User: I have two sequences and want to learn what makes a binder better here. The target is the large ribosomal subunit protein uL30.
Target: MSETQAGTLRITLVRSTIGRPADQGRTVASLGLRKLHSSVERPDNPSIRGMVTKIRHLLEVEELPAVAQPKTKRGAKKTDGAVRSDA
The starting binder is a nanobody, numbered sequentially.
Starting binder: QVQLVETGGGLVQAGGSLRLSCAASGSTSSIRRYGWFRQAPGKEREFVATISWSGYMTYYADSVKGRFTISRDNGKNMVYLQMHSLKPEDTAIYYCAADSSYVIGPYGEYAYWGQGTQVTVSS

Here is the predicted structure of the unmutated complex.
């Protein structure tokens, strides 16, 4: 069970990438979606929103609420949206 | 345009059950989610439940979790709200809503709304 973060999107792939332009399949893969009807949780930021918007016809998305919990862990950084990941 | 018509409202005793239906017609191929909302007299309309058109995602208000179930029939333009363990505070006009958003949940504005159906839960 992942720790709740401020602004999380639960993203589900609901249509196949088969027969669609290859860049759509790459965007699906970049979100971490591997199979039809699978889901991932990603931070809700402009970079993720941009990818989601590009392929929104393939997706269904749940906005997990920004948890109104007093999160005071000082080591947590906003690292989402960095394109320097090994993927 | 999308038209939504709710049915199934009525008077029921506390602890009872009721099933609401919503029939969608018109340009329904653009619908990506359905929702149920309710409004008690003198209060703001509040979110109850939502379901994606695929049926893979549902989301419920905390006040109804475990008591209400949203569902839809694939191949039909019907959405249902099954209500169990009804309480007097569930008394409200219940509205079906829909739009083209692929984003499920209480956030955002739904584009299409029904006229509502009255649910009254007596003690």
């Amino acid at each position: 069970m992942s720790e709740t973060q401020a602004g999380t999107l639960r993203i589900t792939l609901v249509r196949s990438t088969i027969g669609r332009p290859a860049d759509q399949g790459r965007t699906v893969a970049s979100l971490g979606l591997r199979k039809l009807h699978s889901s991932v949780e990603r931070p809700d930021n402009p970079s993720i929103r941009g990818m989601v918007t590009k392929i929104r016809h393939l997706l269904e998305v749940e906005e997990l609420p920004a948890v109104a919990q007093p999160k005071t862990k000082r080591g947590a950084k906003k690292t989402d949206g960095a394109v320097r990941s090994d993927a | 345009q999308v038209q939504l018509v709710e049915t199934g409202g009525g008077l029921v005793q506390a602890g009872g059950s009721l099933r609401l239906s919503c029939a969608a017609s018109g340009s329904t191929s653009s619908i990506r989610r359905y929702g149920w909302f309710r409004q008690a007299p003198g209060k703001e309309r509040e979110f109850v439940a939502t379901i994606s058109w695929s049926g893979y995602m549902t989301y419920y208000a905390d006040s109804v979790k475990g008591r209400f179930t949203i569902s839809r029939d694939n191949g039909k333009n019907m959405v249902y709200l099954q209500m169990h363990s009804l309480k007097p505070e569930d008394t409200a006009i219940y509205y079906c809503a829909a739009d083209s958003s692929y984003v499920i949940g209480p956030y955002g504005e739904y584009a299409y709304w029904g006229q509502g159906t009255q649910v009254t839960v007596s003690s």
How does it sit?

Advisor: It lies against a target surface where acidic E60, E62 and E63 run close to basic R10, R49 and R56. In the binder's first loop, R32 hydrogen-bonds to the backbone of target R56 and L59. In the second, S52 and S54 hydrogen-bond to E60, S54 also rests on V14, and M57 covers R10, E60, V61 and E62. In the third, Y102 packs on V52, R56 and V61, I104 packs on V61, and both pair backbone to backbone with V61, while V103 and Y107 lean on E63. Every structure and verdict here is computed from a modelled interface, and none is measured.

User: Rate S54->T + M57->Y as a change to the binder's binding.

Advisor: S54 holds E60 through both side chain and backbone and touches V14; M57 spreads over R10, E60, V61 and E62. Harmful, most likely: the mutant is predicted to bind worse than the starting design, which stays the running best. The model finds no placement it trusts, so the new contacts can't be read. Both replacements are bulkier, which may crowd the site, but the pair can't be separated.

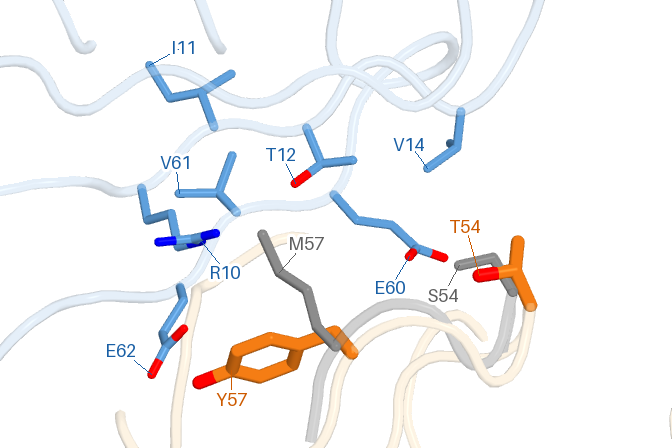
S54->T + M57->Y near target V14, E60, V61 and E62, with the old side chains gray, the new ones orange and the target's residues blue. Dashes in these pictures mark polar contacts in a single prediction; some don't hold up in repeat predictions, and the text doesn't count them.

User: Tell me plainly whether S54->G + Y56->I helps or harms binding.

Advisor: S54 has the E60 and V14 contacts just described, and Y56 only grazes H37 and E60. Harms, by prediction; the running best is unchanged. Again the modelled pose is too uncertain to read. Glycine has no side chain to hydrogen-bond with E60, which may be part of the cost, though Y56->I could contribute too.

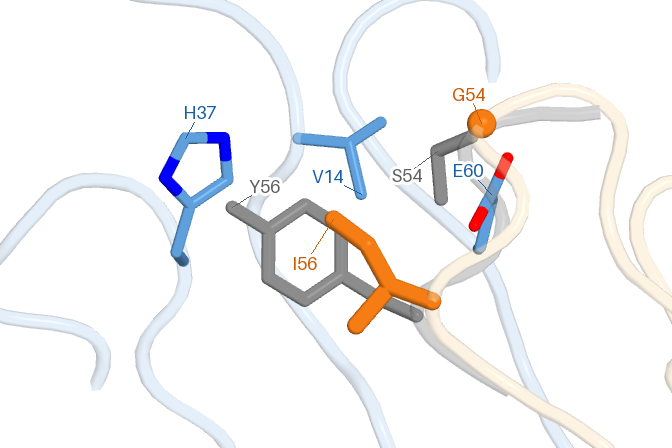
S54->G + Y56->I, with target V14, H37 and E60.

User: Would S54->Q + V103->A likely compromise the binder's hold on the target?

Advisor: S54 is the E60 and V14 contact, and V103 packs on E63. Yes, the hold is predicted to weaken, so neither mutation is kept. No reliable new contacts emerge. Glutamine is polar but much larger than serine, and alanine offers less surface than valine; either could matter.

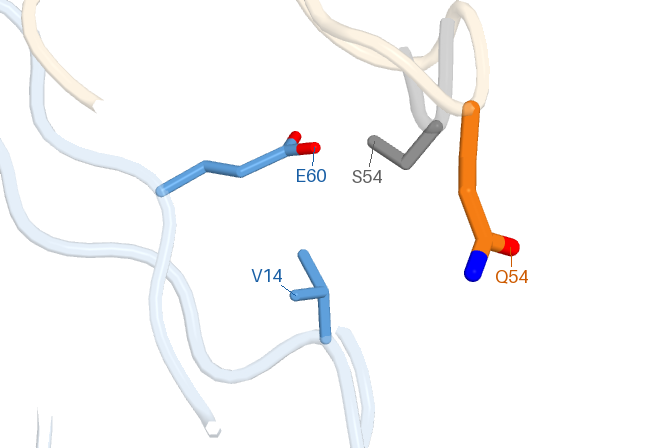
S54->Q beside target V14 and E60.

User: Give me a call on S54->K alone: keep, cut, or indifferent?

Advisor: The same serine is at stake, this time with nothing else altered. Cut; predicted binding worsens against the running best. A positive charge near acidic E60 sounds attractive, yet the model can't place this mutant with confidence. Lysine's length may simply suit the spot less well than a small serine.

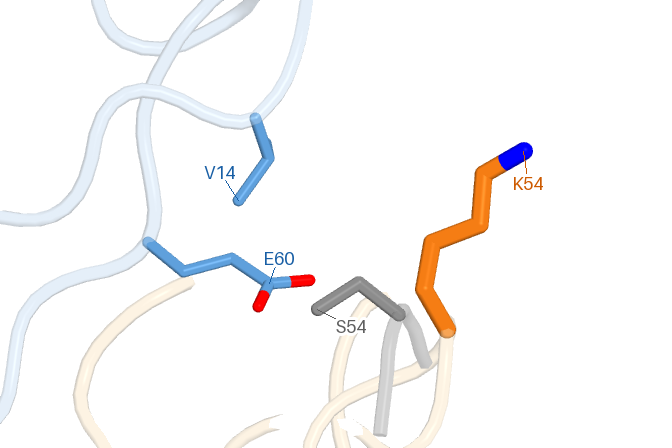
S54->K beside target V14 and E60.

User: Rate Y56->M + M57->I.

Advisor: Y56 makes only slight contact with H37 and E60, while M57 covers R10, E60, V61 and E62. Beneficial, most likely, and by a large margin: this mutant becomes the running best, carrying M56 and I57 forward. The pose shifts. M56 now packs on T12 and H37, and I57 keeps E60 and E62 but gives up R10 and V61. The firmer contact at 56 may help, but the two mutations aren't tested apart.

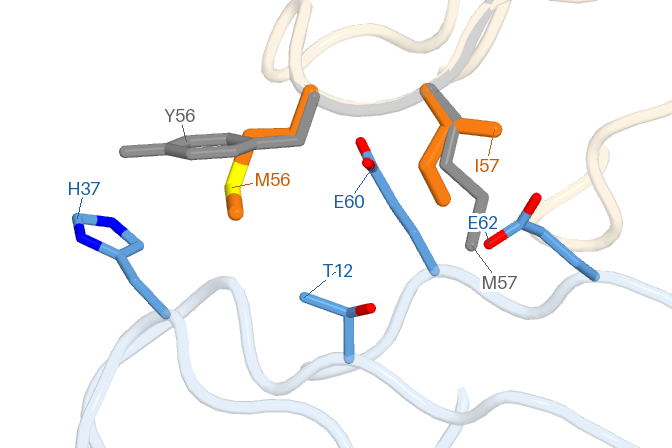
Y56->M + M57->I, with target T12, H37, E60 and E62.

User: Tell me plainly about S52->K + P106->E: does it help or harm?

Advisor: S52 hydrogen-bonds to E60 and packs on it; P106 merely brushes R84. Harms, and the predicted loss is large, so the running best keeps S52 and P106. Each new charge is opposite to that of its target neighbor, so simple charge matching doesn't explain the result. Without a dependable pose, the cause stays open.

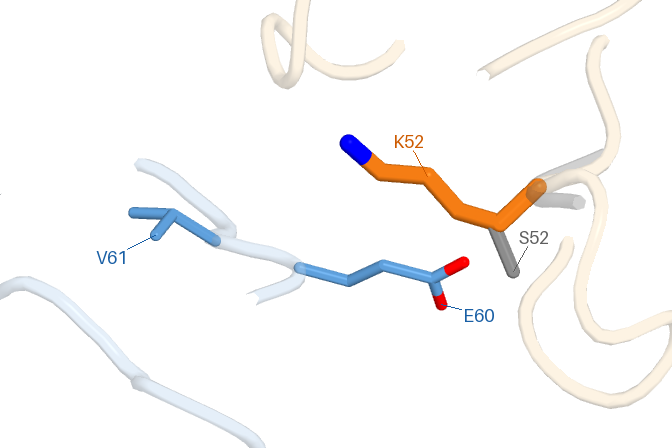
S52->K near target E60 and V61.

User: Would V103->Y likely compromise the hold?

Advisor: V103 packs on E63 alone. Yes, it likely would: the mutant is predicted to bind worse than the running best, and V103 stays. That is surprising, because Y103 gains contact with R49 and V61, keeps E63, and hydrogen-bonds to R49. However, the pose shifts and R32 loses its hydrogen bond to the backbone of R56, which may outweigh the gain.

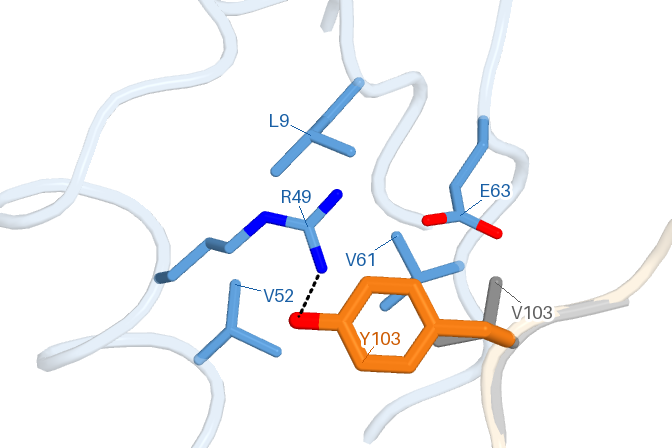
V103->Y, with target R49, V52, V61 and E63.

User: Give me a call on W53->I + P106->S + Y107->F + G108->L: keep, cut, or indifferent?

Advisor: W53 packs on R15 and its backbone hydrogen-bonds to E60. P106 grazes R84, and in the current pose Y107 and G108 have no steady target contact. Keep; binding is predicted to improve, and all four mutations join the running best. The contacts don't clearly say why. I53 only skims E60, and the other three new residues touch nothing steadily, though the pose shifts and I104 now packs on E60. No single mutation can take the credit.

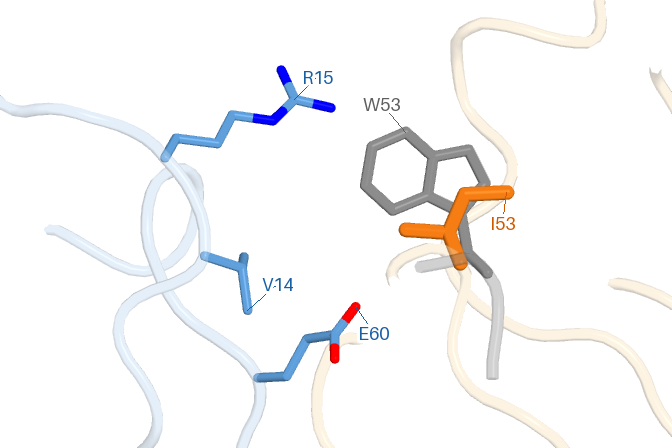
W53->I, with target V14, R15 and E60.

User: Now rate V103->Y on this new running best.

Advisor: V103 still packs on E63, but its surroundings have changed. Beneficial, most likely: the mutant is predicted to bind better, and Y103 is carried forward. It makes the same contacts as in the earlier attempt, with a hydrogen bond to R49 and packing on R49, V61 and E63. This time R32 keeps its bonds, and the loss is Y102's packing on V61. The value of this tyrosine seems to depend on what the rest of the binder can hold on to.

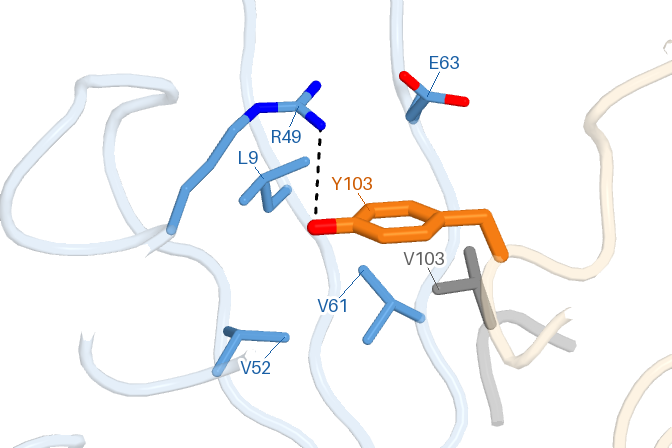
V103->Y on the updated binder, with target R49, V52, V61 and E63.

User: Tell me plainly whether M56->F + I104->N + F107->L + L108->N helps or harms.

Advisor: M56 packs on T12 and H37. I104 packs on E60 and pairs with V61 through its backbone, F107 now rests on V83, and L108 has no steady contact. Harms, with a large predicted loss; all four original residues stay. No trustworthy pose remains to inspect. Swapping greasy I104 for polar asparagine is one plausible cause among four.

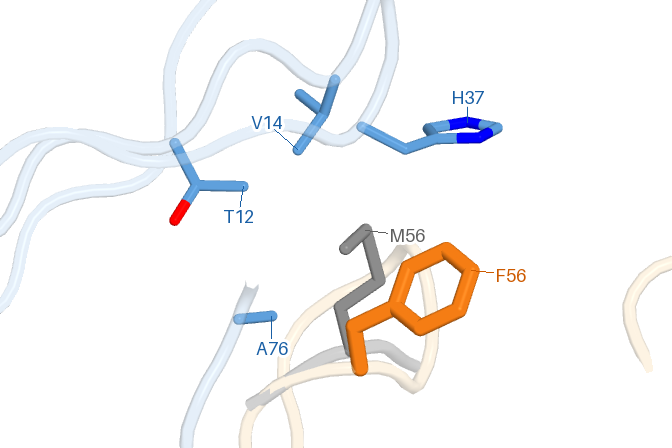
M56->F, with target T12, V14, H37 and A76.

User: Would S106->T likely compromise the hold?

Advisor: S106 only grazes E63. Unlikely; the hold is predicted to stay about the same, and the running best keeps serine. T106 has no steady contact, and I104 loses its packing on E60 as the pose shifts. Serine and threonine are both small and carry a hydroxyl, which fits a flat result at a lightly used position.

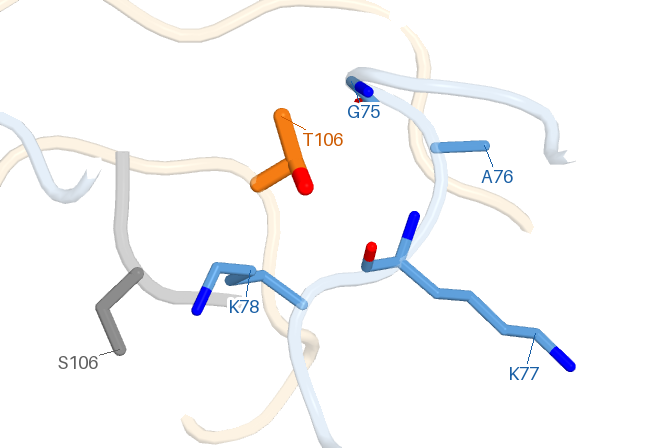
S106->T, with target G75, A76, K77 and K78.

User: Give me a call on I53->L + S54->R + T58->A + L108->A: keep, cut, or indifferent?

Advisor: I53 skims E60, S54 has its hydrogen bonds to E60 and its contact with V14, and T58 and L108 touch nothing steadily. Cut; binding is predicted to worsen greatly, and the running best stands. The new arrangement can't be read with confidence. S54 has the most contact to lose, and arginine is far larger, but the mixture prevents firm blame.

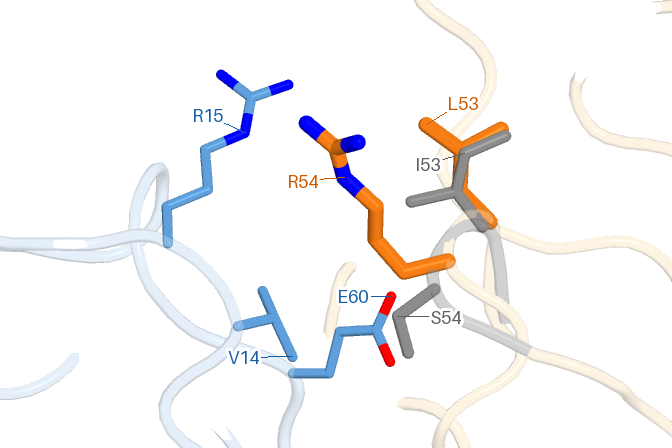
I53->L + S54->R, with target V14, R15 and E60.

User: Rate Y103->E.

Advisor: Y103 hydrogen-bonds to R49 and packs on R49, V61 and E63. Harmful, most likely, and severely so; tyrosine stays in the running best. The model gives no firm pose, but this is a lone mutation, so the predicted loss belongs to it. Glutamate removes the aromatic ring and brings a negative charge near acidic E63, a likely reason even with basic R49 nearby.

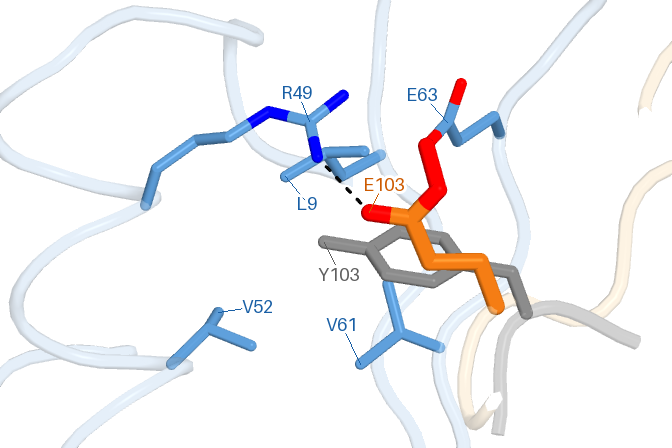
Y103->E, with target R49, V52, V61 and E63.

User: Tell me plainly whether R32->N helps or harms.

Advisor: R32's side chain hydrogen-bonds to the backbone of R56 and L59. Harms, by prediction, so arginine stays. N32 has only a faint touch on E60, and the pose shifts. Asparagine is polar but shorter, and probably can't replace those bonds.

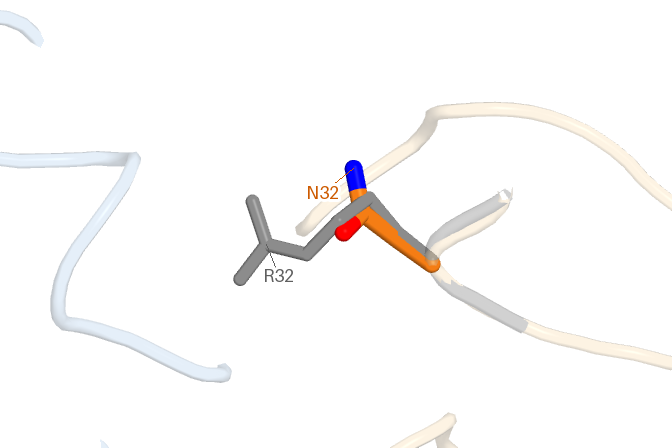
R32->N, where no target residue lies close enough to be drawn.

User: Would R32->Y likely compromise the hold?

Advisor: The same two backbone hydrogen bonds are at risk. Yes, and the predicted loss against the running best is large; R32 is retained. Y32 scarcely meets R56. Elsewhere I53 gains a backbone hydrogen bond to E60, M56 reaches V14 and Y103 reaches L9, but Y102 loses its backbone pairing with V61 and Y103 its bond to R49. Those gains apparently don't make up for the lost bonds.

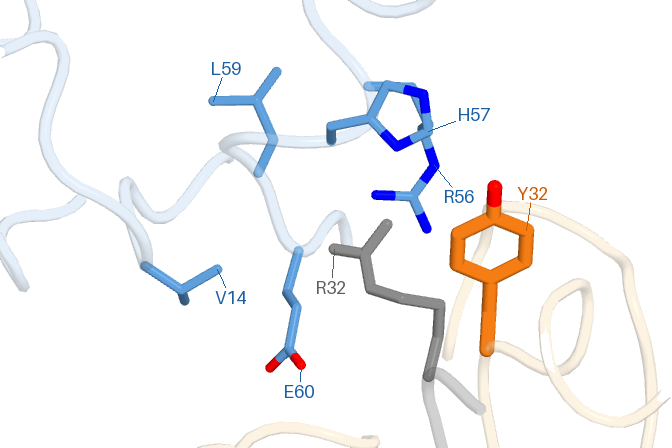
R32->Y, with target V14, R56, H57, L59 and E60.

User: Give me a call on R32->S: keep, cut, or indifferent?

Advisor: Again, R32's bonds to the backbone of R56 and L59 are what could go. Cut; binding is predicted to worsen greatly, and the running best is unchanged. S32 has no steady target contact. Y103 gains L9, but the Y102 pairing with V61 and the Y103 bond to R49 both disappear. Serine is probably too short to do arginine's job.

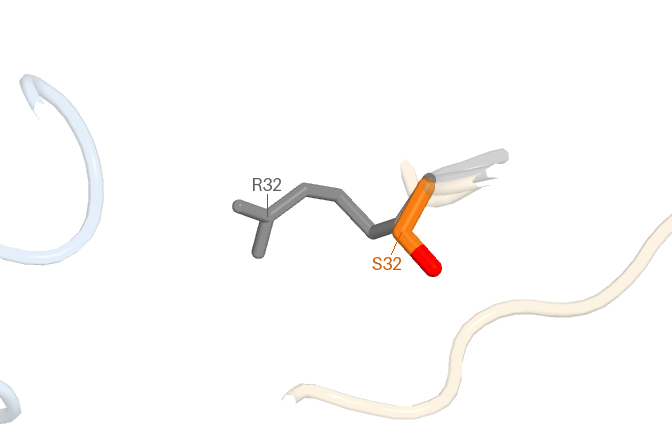
R32->S, where no target residue lies close enough to be drawn.

User: Rate I57->N + I104->Y.

Advisor: I57 packs on E60 and E62; I104 packs on E60 and pairs with V61 through its backbone. Harmful, most likely, by a wide margin, so both isoleucines stay. The pose is too unsure to show what replaces them. Asparagine is less greasy and tyrosine is bulkier, so either swap could disturb the packing.

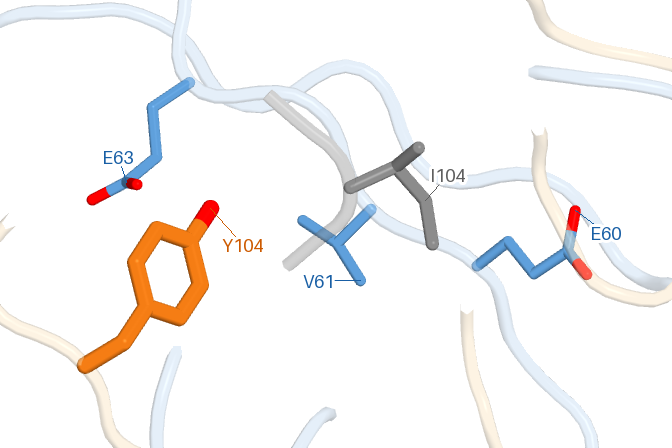
I104->Y, with target E60, V61 and E63.

User: Tell me plainly whether Y59->R helps or harms.

Advisor: Y59 hydrogen-bonds to E62 and packs on it. Neither, really: predicted binding is about level, and the running best keeps tyrosine. R59 forms a salt bridge with E62, as opposite charges allow, while Y103 loses its hydrogen bond to R49. The gain and the loss may roughly cancel.

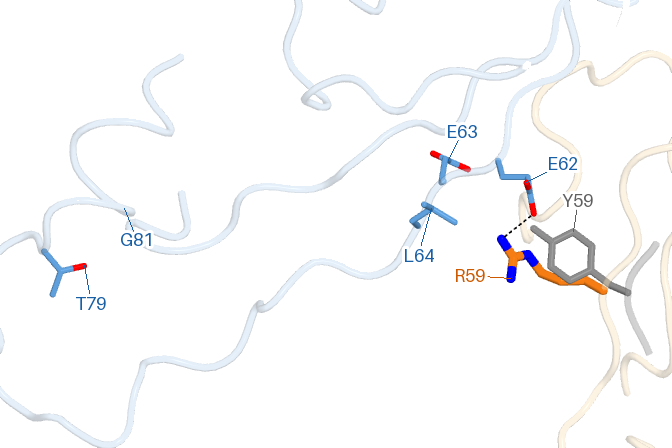
Y59->R, with target E62, E63, L64, T79 and G81.

User: Would I104->K + F107->M likely compromise the hold?

Advisor: I104 has its E60 packing and V61 backbone pairing, and F107 packs on V83. Yes, likely by a lot; the running best keeps both residues. No dependable contacts can be read. Lysine's charge might have suited E60, but it replaces a greasy side chain, and losing the aromatic F107 may also count.

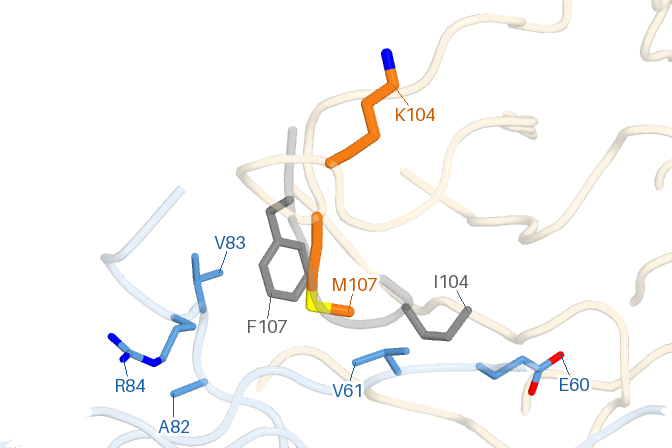
I104->K + F107->M, with target E60, V61, V83 and R84.

User: So which design comes out on top?

Advisor: The one carrying W53->I, Y56->M, M57->I, V103->Y, P106->S, Y107->F and G108->L, predicted to bind far better than the start.
Best design: QVQLVETGGGLVQAGGSLRLSCAASGSTSSIRRYGWFRQAPGKEREFVATISISGMITYYADSVKGRFTISRDNGKNMVYLQMHSLKPEDTAIYYCAADSSYYIGSFLEYAYWGQGTQVTVSS

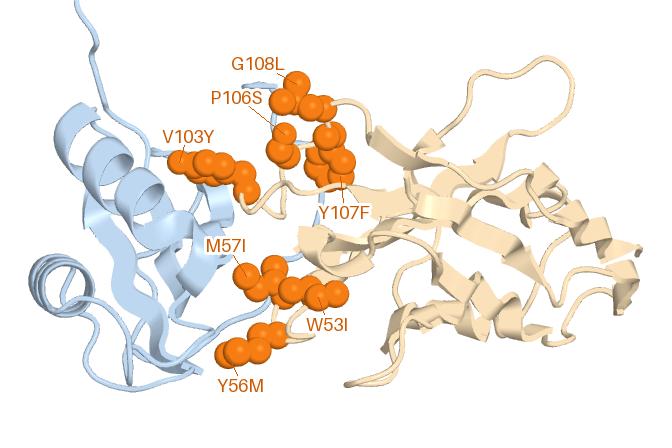
The whole complex, target pale blue and binder pale orange, with the side chains that differ from the start as orange spheres.

User: What does this target want from a binder?

Advisor: The predictions favor a long, basic arginine at 32, reaching the backbone of R56 and L59; asparagine, tyrosine and serine all fall short there. They favor a small serine at 54 beside E60 and V14. Lysine alone is worse, and threonine, glycine, glutamine and arginine all sit in losing mutants, though always with other mutations. Serine at 52 also holds E60, but its only test is a paired one.

Greasy side chains look suited to 56, 57 and 104: methionine over T12 and H37, and isoleucines against E60, E62 and V61. Every mutant that alters I104 does far worse, but never alone, so that lesson is strong without being isolated. Phenylalanine at 107, against V83, carries the same doubt.

Tyrosine at 103 can bridge R49, V61 and E63, but only pays off in the right surroundings; glutamate there is best avoided. At 59, tyrosine and arginine both serve E62. Y102 packs on V52 and R56 and pairs with V61, but is never mutated, so its importance is inferred from contacts alone. Position 106 seems indifferent between serine and threonine.

Above all, avoid trading a well-seated residue for a charge just because an opposite charge is nearby: S54->K fails that way on its own. And recheck a promising mutation when its surroundings change, as V103->Y shows.